Student: A tyrosine stands out at this site, next to a phenylalanine and offering both a ring and a hydroxyl. It belongs to bacterial NADH-quinone oxidoreductase subunit E.

The target: MKVSFSPKALKEFNSFEGLFDNPKSRLLPTLHLAQREFGHLSTEVIDYVAALLNLPSAKVMQVASFYTMLHKKSVGKYEVTICTNITCAMMKSRELLAHTLKKLNVKEKDMTQDKKFTIRREECLGACDKAPALRINDTYYYNVTPEKLDKILESLPS

The starting minibinder: DRIEILKELIKEAEENIKDLKKLVRKTKHKDKKKYKNYIRLLRESQRDLIGLRRRLIEMIKNQ

A model of the two together, with the target as the first chain:
Amino acid sequence: MKVSFSPKALKEFNSFEGLFDNPKSRLLPTLHLAQREFGHLSTEVIDYVAALLNLPSAKVMQVASFYTMLHKKSVGKYEVTICTNITCAMMKSRELLAHTLKKLNVKEKDMTQDKKFTIRREECLGACDKAPALRINDTYYYNVTPEKLDKILESLPS
Amino acid sequence: DRIEILKELIKEAEENIKDLKKLVRKTKHKDKKKYKNYIRLLRESQRDLIGLRRRLIEMIKNQ
């Protein structure tokens, strides 16, 4: 199935040539635009972005894979990222991850059936002095117990 | 190779931030629509820079 930007998205993409001279400088802005337009960066979307920028698809895929703000598959309304580096693990972050997956009856990186949550791990959120730490979309939470997490998840609107 | 890709992306994000700050200054009192768009892009690039730097540190530690 063919993927293409809407006219509005294409106008924004075309404006990048006036803002950023190098196709490599346009890569991240274009990937953010594509994620807004299509919801996630499927292989088809990545190939489309690569063609627009005249960059190798493999390189664009690598960038999308390395950067956690870019989603290669559909994610729930709330993406819960739990820090699991060794310092956070000593503060029971892996138990918190296991609790969350069990409570929501979901495998890591999969979407809950109601499409509300996706749970993932990340080795460092930059907040290990306040472990266990997690991020929900753009909001950081610190010193999170299983009970505190339950309350946080219950507070999030559908 | 992955580390070098991240370093390149960081450099590109830093350059984009520099260019966008100039555009924000140029449009603040002249074109409110462009100003708002450039602020949005600037904030996006600043978040990218932070995230990319965190990712780079993580990859170096895991070598």

How does the binder meet it?

Tutor: With two helices, which cover that tyrosine, the target's Tyr67, and its neighbour Phe66, and reach to its Leu19 and Phe20. All structures and binding effects here come from computer modelling, not measurement.

Student: The first step is Glu8→Asp. The binder's glutamate forms salt bridges with the target's Lys24 and Lys59.

Tutor: The change is predicted to be neutral. The shorter aspartate makes no steady contact, so those bridges seem to contribute little. The starting design remains the running best.

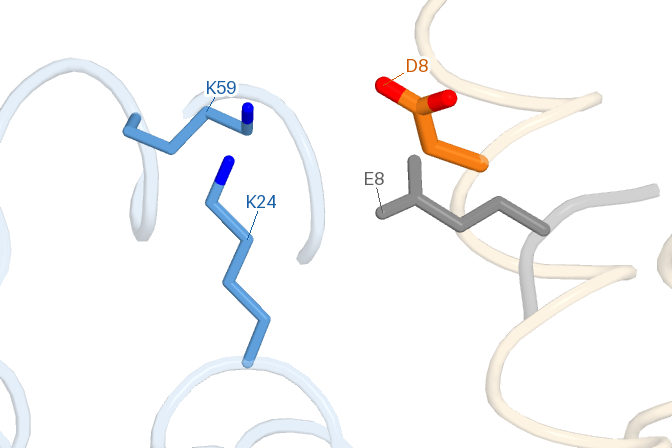
Glu8→Asp near the target's Lys24 and Lys59, with the old side chain gray, the new one orange and target residues blue. Throughout, dashed lines are the polar contacts of just the one model drawn; some don't hold up in repeat predictions, and the text doesn't count them.

Student: What about Glu58→Arg, on the second helix? The glutamate sits near a like charge, the target's Glu122.

Tutor: It ranks about the same and is not kept. Arginine forms a salt bridge with the target's Glu123, but some first-helix contacts slip, perhaps offsetting that.

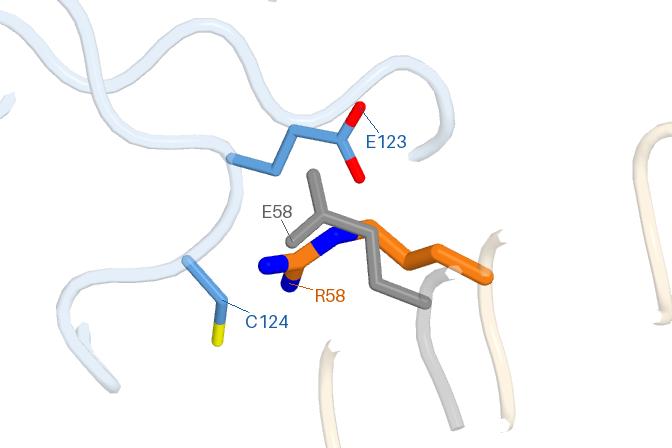
Glu58→Arg beside the target's Glu123 and Cys124.

Student: And Asp48→Gly? This aspartate rests against the target's Leu28, His32 and Tyr67, hydrogen-bonding to the latter two.

Tutor: The modelled interaction gets weaker. Glycine only grazes the target's Tyr67 and Met69. Losing the packing and both hydrogen bonds is the likely cost, and glycine also tends to loosen helices.

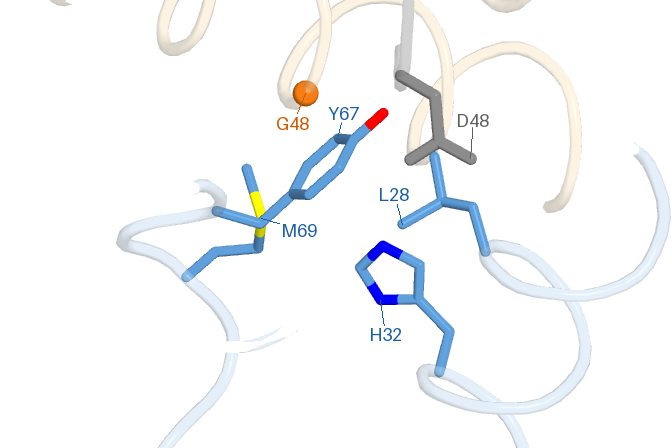
Asp48→Gly with the target's Leu28, His32, Tyr67 and Met69.

Student: Next is Asn16→Trp/Leu20→Tyr, on the first helix. Both old residues touch the target's Phe20, and the asparagine hydrogen-bonds to the backbone of its Ser25.

Tutor: The pair scores below the running best. Tryptophan keeps that bond and lies against the target's Ser25 and Leu28, while tyrosine still meets Phe20. The binder shifts, however, and its Leu9 leaves the target's Leu28 and Val63. The rings may be too bulky, though neither can be blamed alone.

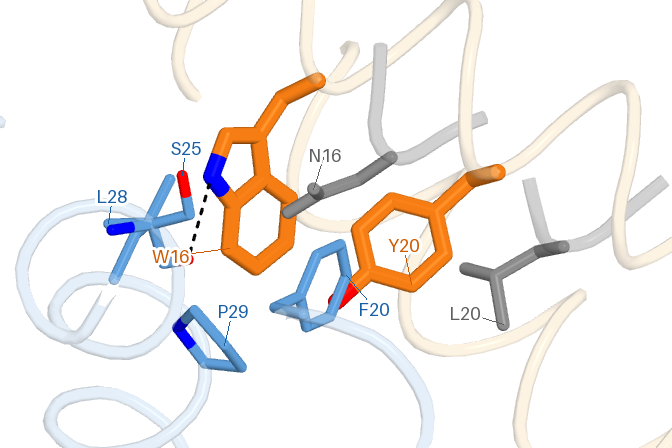
Asn16→Trp/Leu20→Tyr among the target's Phe20, Ser25, Leu28 and Pro29.

Student: How does Glu12→Gln/Asn37→Asp fare? The binder's Glu12 lies against the target's Lys24 and Ser25, and its Asn37 has no regular partner.

Tutor: It comes out behind in the prediction. Glutamine keeps the same neighbours, and the aspartate stays clear of the target. The binder's Arg55 loses a hydrogen bond to the backbone of the target's Phe66, but the contacts give no clear explanation.

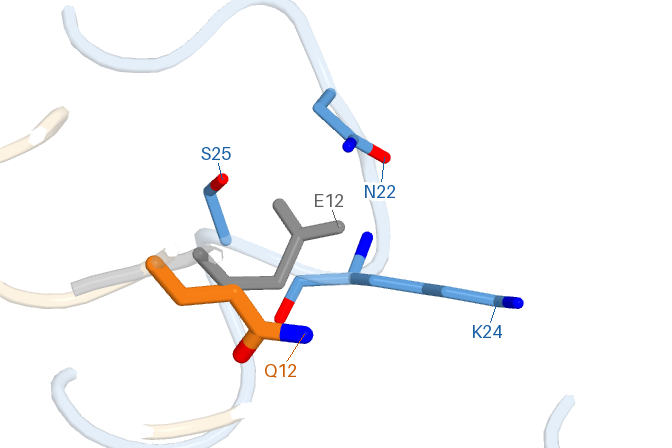
Glu12→Gln beside the target's Asn22, Lys24 and Ser25.

Student: Then Ile5→Arg/Leu52→Phe. The isoleucine touches the target's Phe66, and the leucine its Tyr67.

Tutor: That ranks lower. Arginine lies along the target's Gln62 and Phe66, and phenylalanine reaches its Leu28, Phe66 and Leu70. The binder moves, and its Arg47 loses a backbone hydrogen bond to the target's Tyr67. The larger side chains may buy their new contacts at the expense of the overall fit.

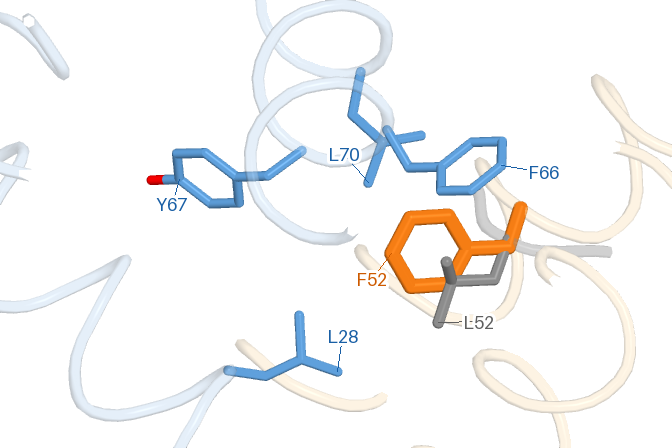
Leu52→Phe among the target's Leu28, Phe66, Tyr67 and Leu70.

Student: What of Arg2→Met/Met59→Glu? These lie near opposite ends of the binder, yet both touch the target's Phe66.

Tutor: The predicted effect is neutral, so neither is carried forward. The new methionine still meets the ring, while glutamate loses contact. The binder's Met59 may be dispensable, unless small gains elsewhere mask its loss.

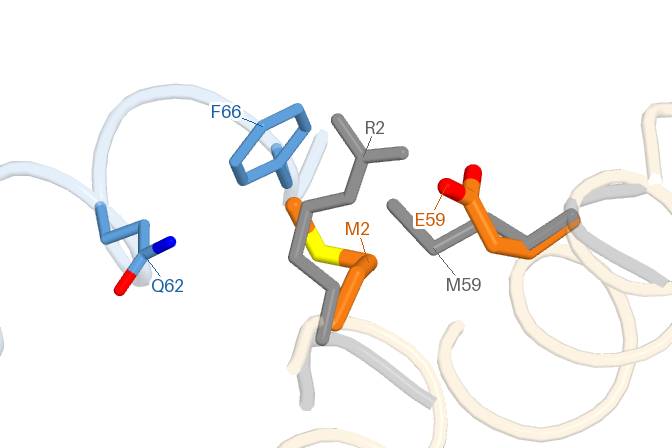
Arg2→Met/Met59→Glu near the target's Gln62 and Phe66, with the old binder laid onto the new pose.

Student: Suppose we take Asp48→Asn, again at the aspartate bonded to the target's His32 and Tyr67.

Tutor: It is predicted to be deleterious. Asparagine still touches the target's Leu28 and Tyr67 and bonds to His32, but the hydrogen bond to Tyr67 disappears. Since the shape is nearly identical, the site probably prefers a carboxylate, which has two accepting oxygens and a charge. That fits the glycine result too.

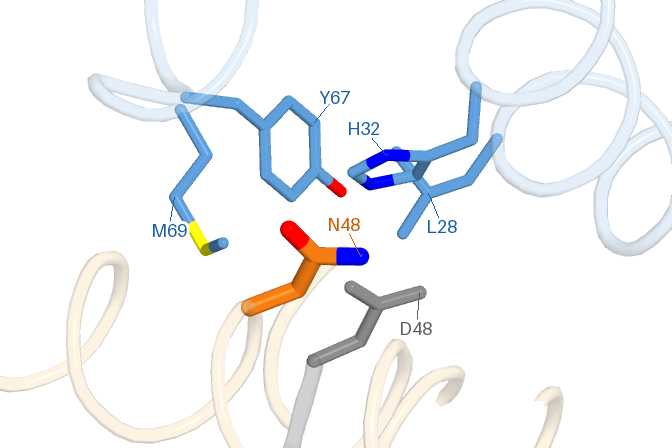
Asp48→Asn with the target's Leu28, His32, Tyr67 and Met69.

Student: Now Glu12→Asp/Arg40→Phe. The binder's Glu12 touches the target's Lys24 and Ser25. Its Arg40 forms a salt bridge with the target's own Glu12, close to the target's positively charged Arg36.

Tutor: This scores far below the running best, and the model cannot place the binder reliably, so there are no new contacts to read. Swapping a salt-bridging arginine for a greasy ring among charges is a plausible cause, but this step cannot separate the two changes.

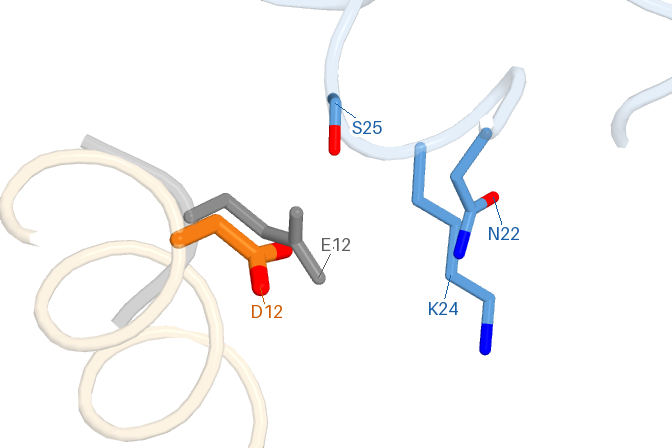
Glu12→Asp near the target's Asn22, Lys24 and Ser25, with the variant laid onto the earlier design's pose.

Student: And Leu23→His, where the first helix leans on the target's Leu19?

Tutor: The modelled interaction gets stronger, making this the running best. Histidine keeps the contact with Leu19 and adds a hydrogen bond to the backbone of the target's Gly18. Its ring can both pack and bond, which probably explains the gain, since leucine can only pack.

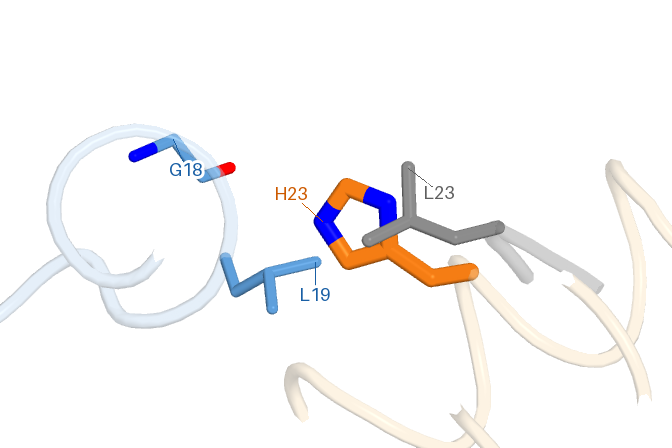
Leu23→His beside the target's Gly18 and Leu19.

Student: On that design comes Glu12→His/Ile50→Arg. The glutamate still lies against the target's Lys24 and Ser25, and the isoleucine has no stable contact.

Tutor: The pair comes out ahead in the prediction, and both changes join the running best. Histidine keeps the same neighbours, arginine finds no lasting partner, and the binder's Glu8 gains a salt bridge with the target's Lys59. That bridge seemed to matter little earlier, so the cause is uncertain.

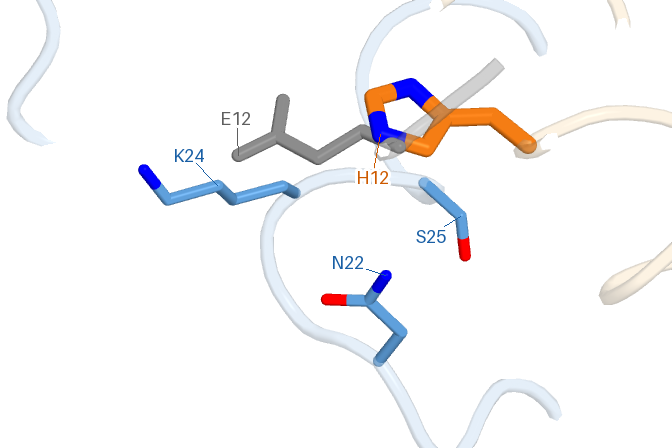
Glu12→His beside the target's Asn22, Lys24 and Ser25.

Student: What happens with Arg2→Val/Leu52→Lys? The arginine rests on the target's Phe66, and the leucine on its Tyr67.

Tutor: It ranks far lower, with no trustworthy binding pose. Lysine may put a charge into a hydrophobic contact, and valine may be too short to cover the phenylalanine. Either or both could be responsible.

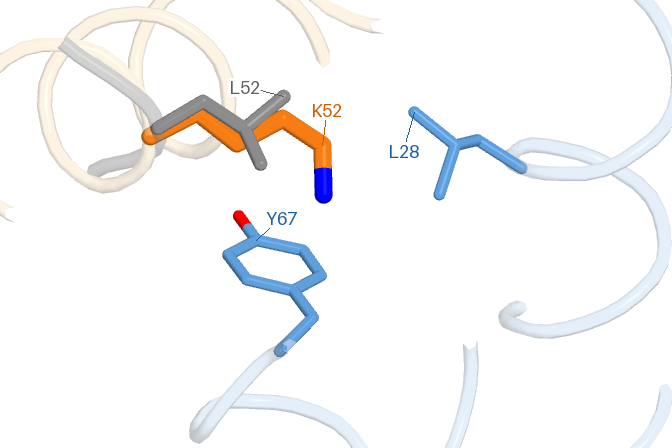
Leu52→Lys near the target's Leu28 and Tyr67, with the variant laid onto the earlier design's pose.

Student: Consider Glu15→Arg/Asp19→Asn, facing a target loop. The glutamate hydrogen-bonds to the target's Asn22. The aspartate bonds to the backbone of the target's Asp21, despite their like charges.

Tutor: The variant scores level with the running best and is set aside. Arginine makes a salt bridge with Asp21, and asparagine hydrogen-bonds to it. The charges match better, but the binder's Asn16 loses a bond to the target's Ser25 and its Leu52 leaves Tyr67, possibly cancelling the benefit.

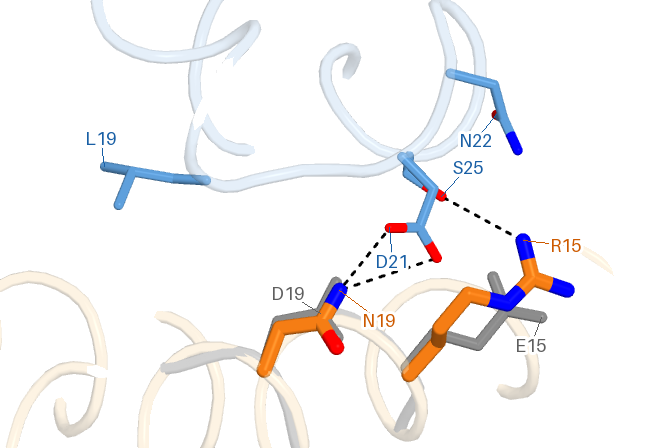
Glu15→Arg/Asp19→Asn by the target's Leu19, Asp21, Asn22 and Ser25, with the old binder laid onto the new pose.

Student: How about His12→Asp/Gly51→Leu? The histidine touches the target's Lys24 and Ser25, while the glycine just brushes its Tyr67.

Tutor: The prediction is essentially unchanged, and the running best stands. Aspartate retains only Ser25, leucine reaches the target's Met69, and the binder's Asp48 loses its bond to Tyr67. Aspartate is tolerated at position 12 here, which casts more suspicion on Arg40→Phe in the earlier pair, although the surrounding sequence differs.

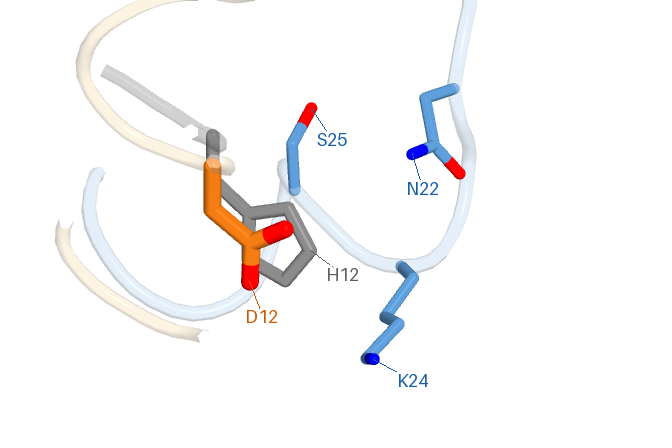
His12→Asp beside the target's Asn22, Lys24 and Ser25.

Student: And Asn16→Leu/Gly51→Met? The asparagine touches the target's Phe20 and Ser25, bonding to the serine's side chain and backbone. The glycine hardly reaches the target's Tyr67.

Tutor: Together they are predicted to be deleterious. Leucine nestles among the target's Phe20, Ser25, Leu28 and Pro29, and methionine meets its Tyr67 and Thr68, but the asparagine's hydrogen bonds are gone. With the tryptophan variant, this suggests a small polar residue suits position 16, though neither step isolates it.

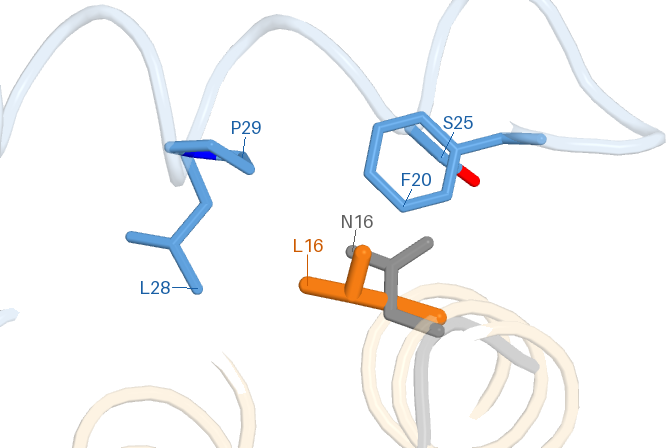
Asn16→Leu among the target's Phe20, Ser25, Leu28 and Pro29, with the old binder laid onto the new pose.

Student: Then Arg2→Leu/His23→Tyr. The arginine lies on the target's Phe66, and the histidine touches its Leu19 and bonds to its Gly18 backbone.

Tutor: The modelled interaction weakens. The replacements keep all those contacts, and the only loss is the packing of the binder's Asp19 against the target's Asp21. That leaves the decline largely unexplained.

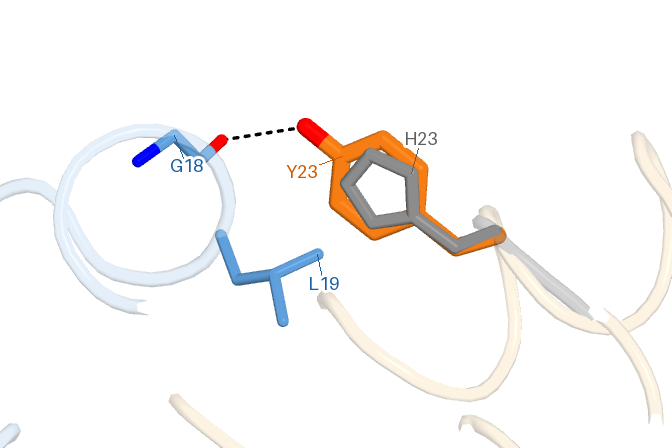
His23→Tyr beside the target's Gly18 and Leu19, with the old binder laid onto the new pose.

Student: What about Tyr38→His/Arg55→Gln, on the second helix? The tyrosine touches the target's Leu19, and the arginine by now only skims its Phe66.

Tutor: The pair scores above the running best and replaces it. Histidine keeps the Leu19 contact, while glutamine hydrogen-bonds to the backbone of Phe66. A shorter amide may suit that backbone better than a long, flexible arginine, but the histidine could share the credit.

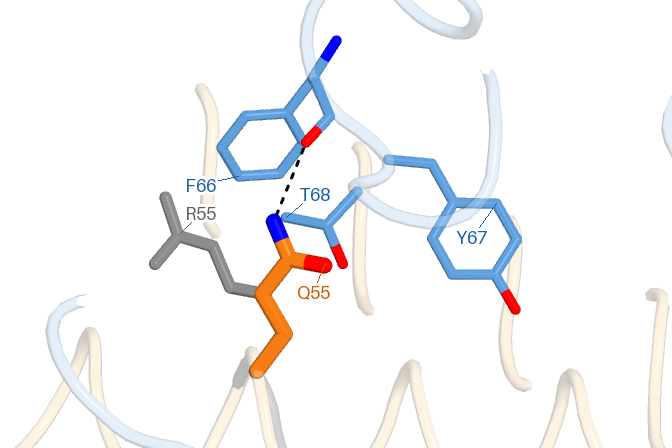
Arg55→Gln by the target's Phe66, Tyr67 and Thr68, with the old binder laid onto the new pose.

Student: Which design is best overall?

Tutor: That one, carrying Glu12→His/Leu23→His/Tyr38→His/Ile50→Arg/Arg55→Gln. It ranks far higher than the start, and its interface is predicted with confidence.

Its sequence: DRIEILKELIKHAEENIKDLKKHVRKTKHKDKKKYKNHIRLLRESQRDLRGLRRQLIEMIKNQ

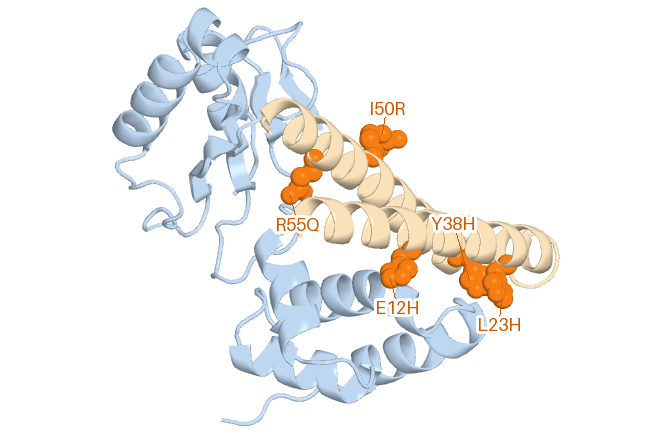
The final complex, with the target pale blue, the binder pale orange and side chains that differ from the start as orange spheres.

Student: So what does this target want from a binder?

Tutor: The clearest predicted preferences are aspartate at binder position 48, bonded to the target's His32 and Tyr67, and histidine at 23, covering its Leu19 while bonding to the Gly18 backbone. Single changes support both.

More tentatively, from paired changes, the predictions favor a moderate-sized hydrophobic residue, leucine, at 52 against the target's Tyr67, a small polar asparagine at 16 for its Ser25, arginine at 40 for its Glu12, and glutamine at 55 for its Phe66 backbone. The binder's His12, His38 and Arg50 belong to higher-ranking pairs, but their own contributions are unknown.

The predictions argue against removing the carboxylate at 48 and, less certainly, against bulky rings at 16 and 20, lysine or phenylalanine at 52, and phenylalanine at 40. Added salt bridges from 15 and 58 bring no net predicted gain, and extra hydrophobic contact is a poor trade when it disturbs the existing fit.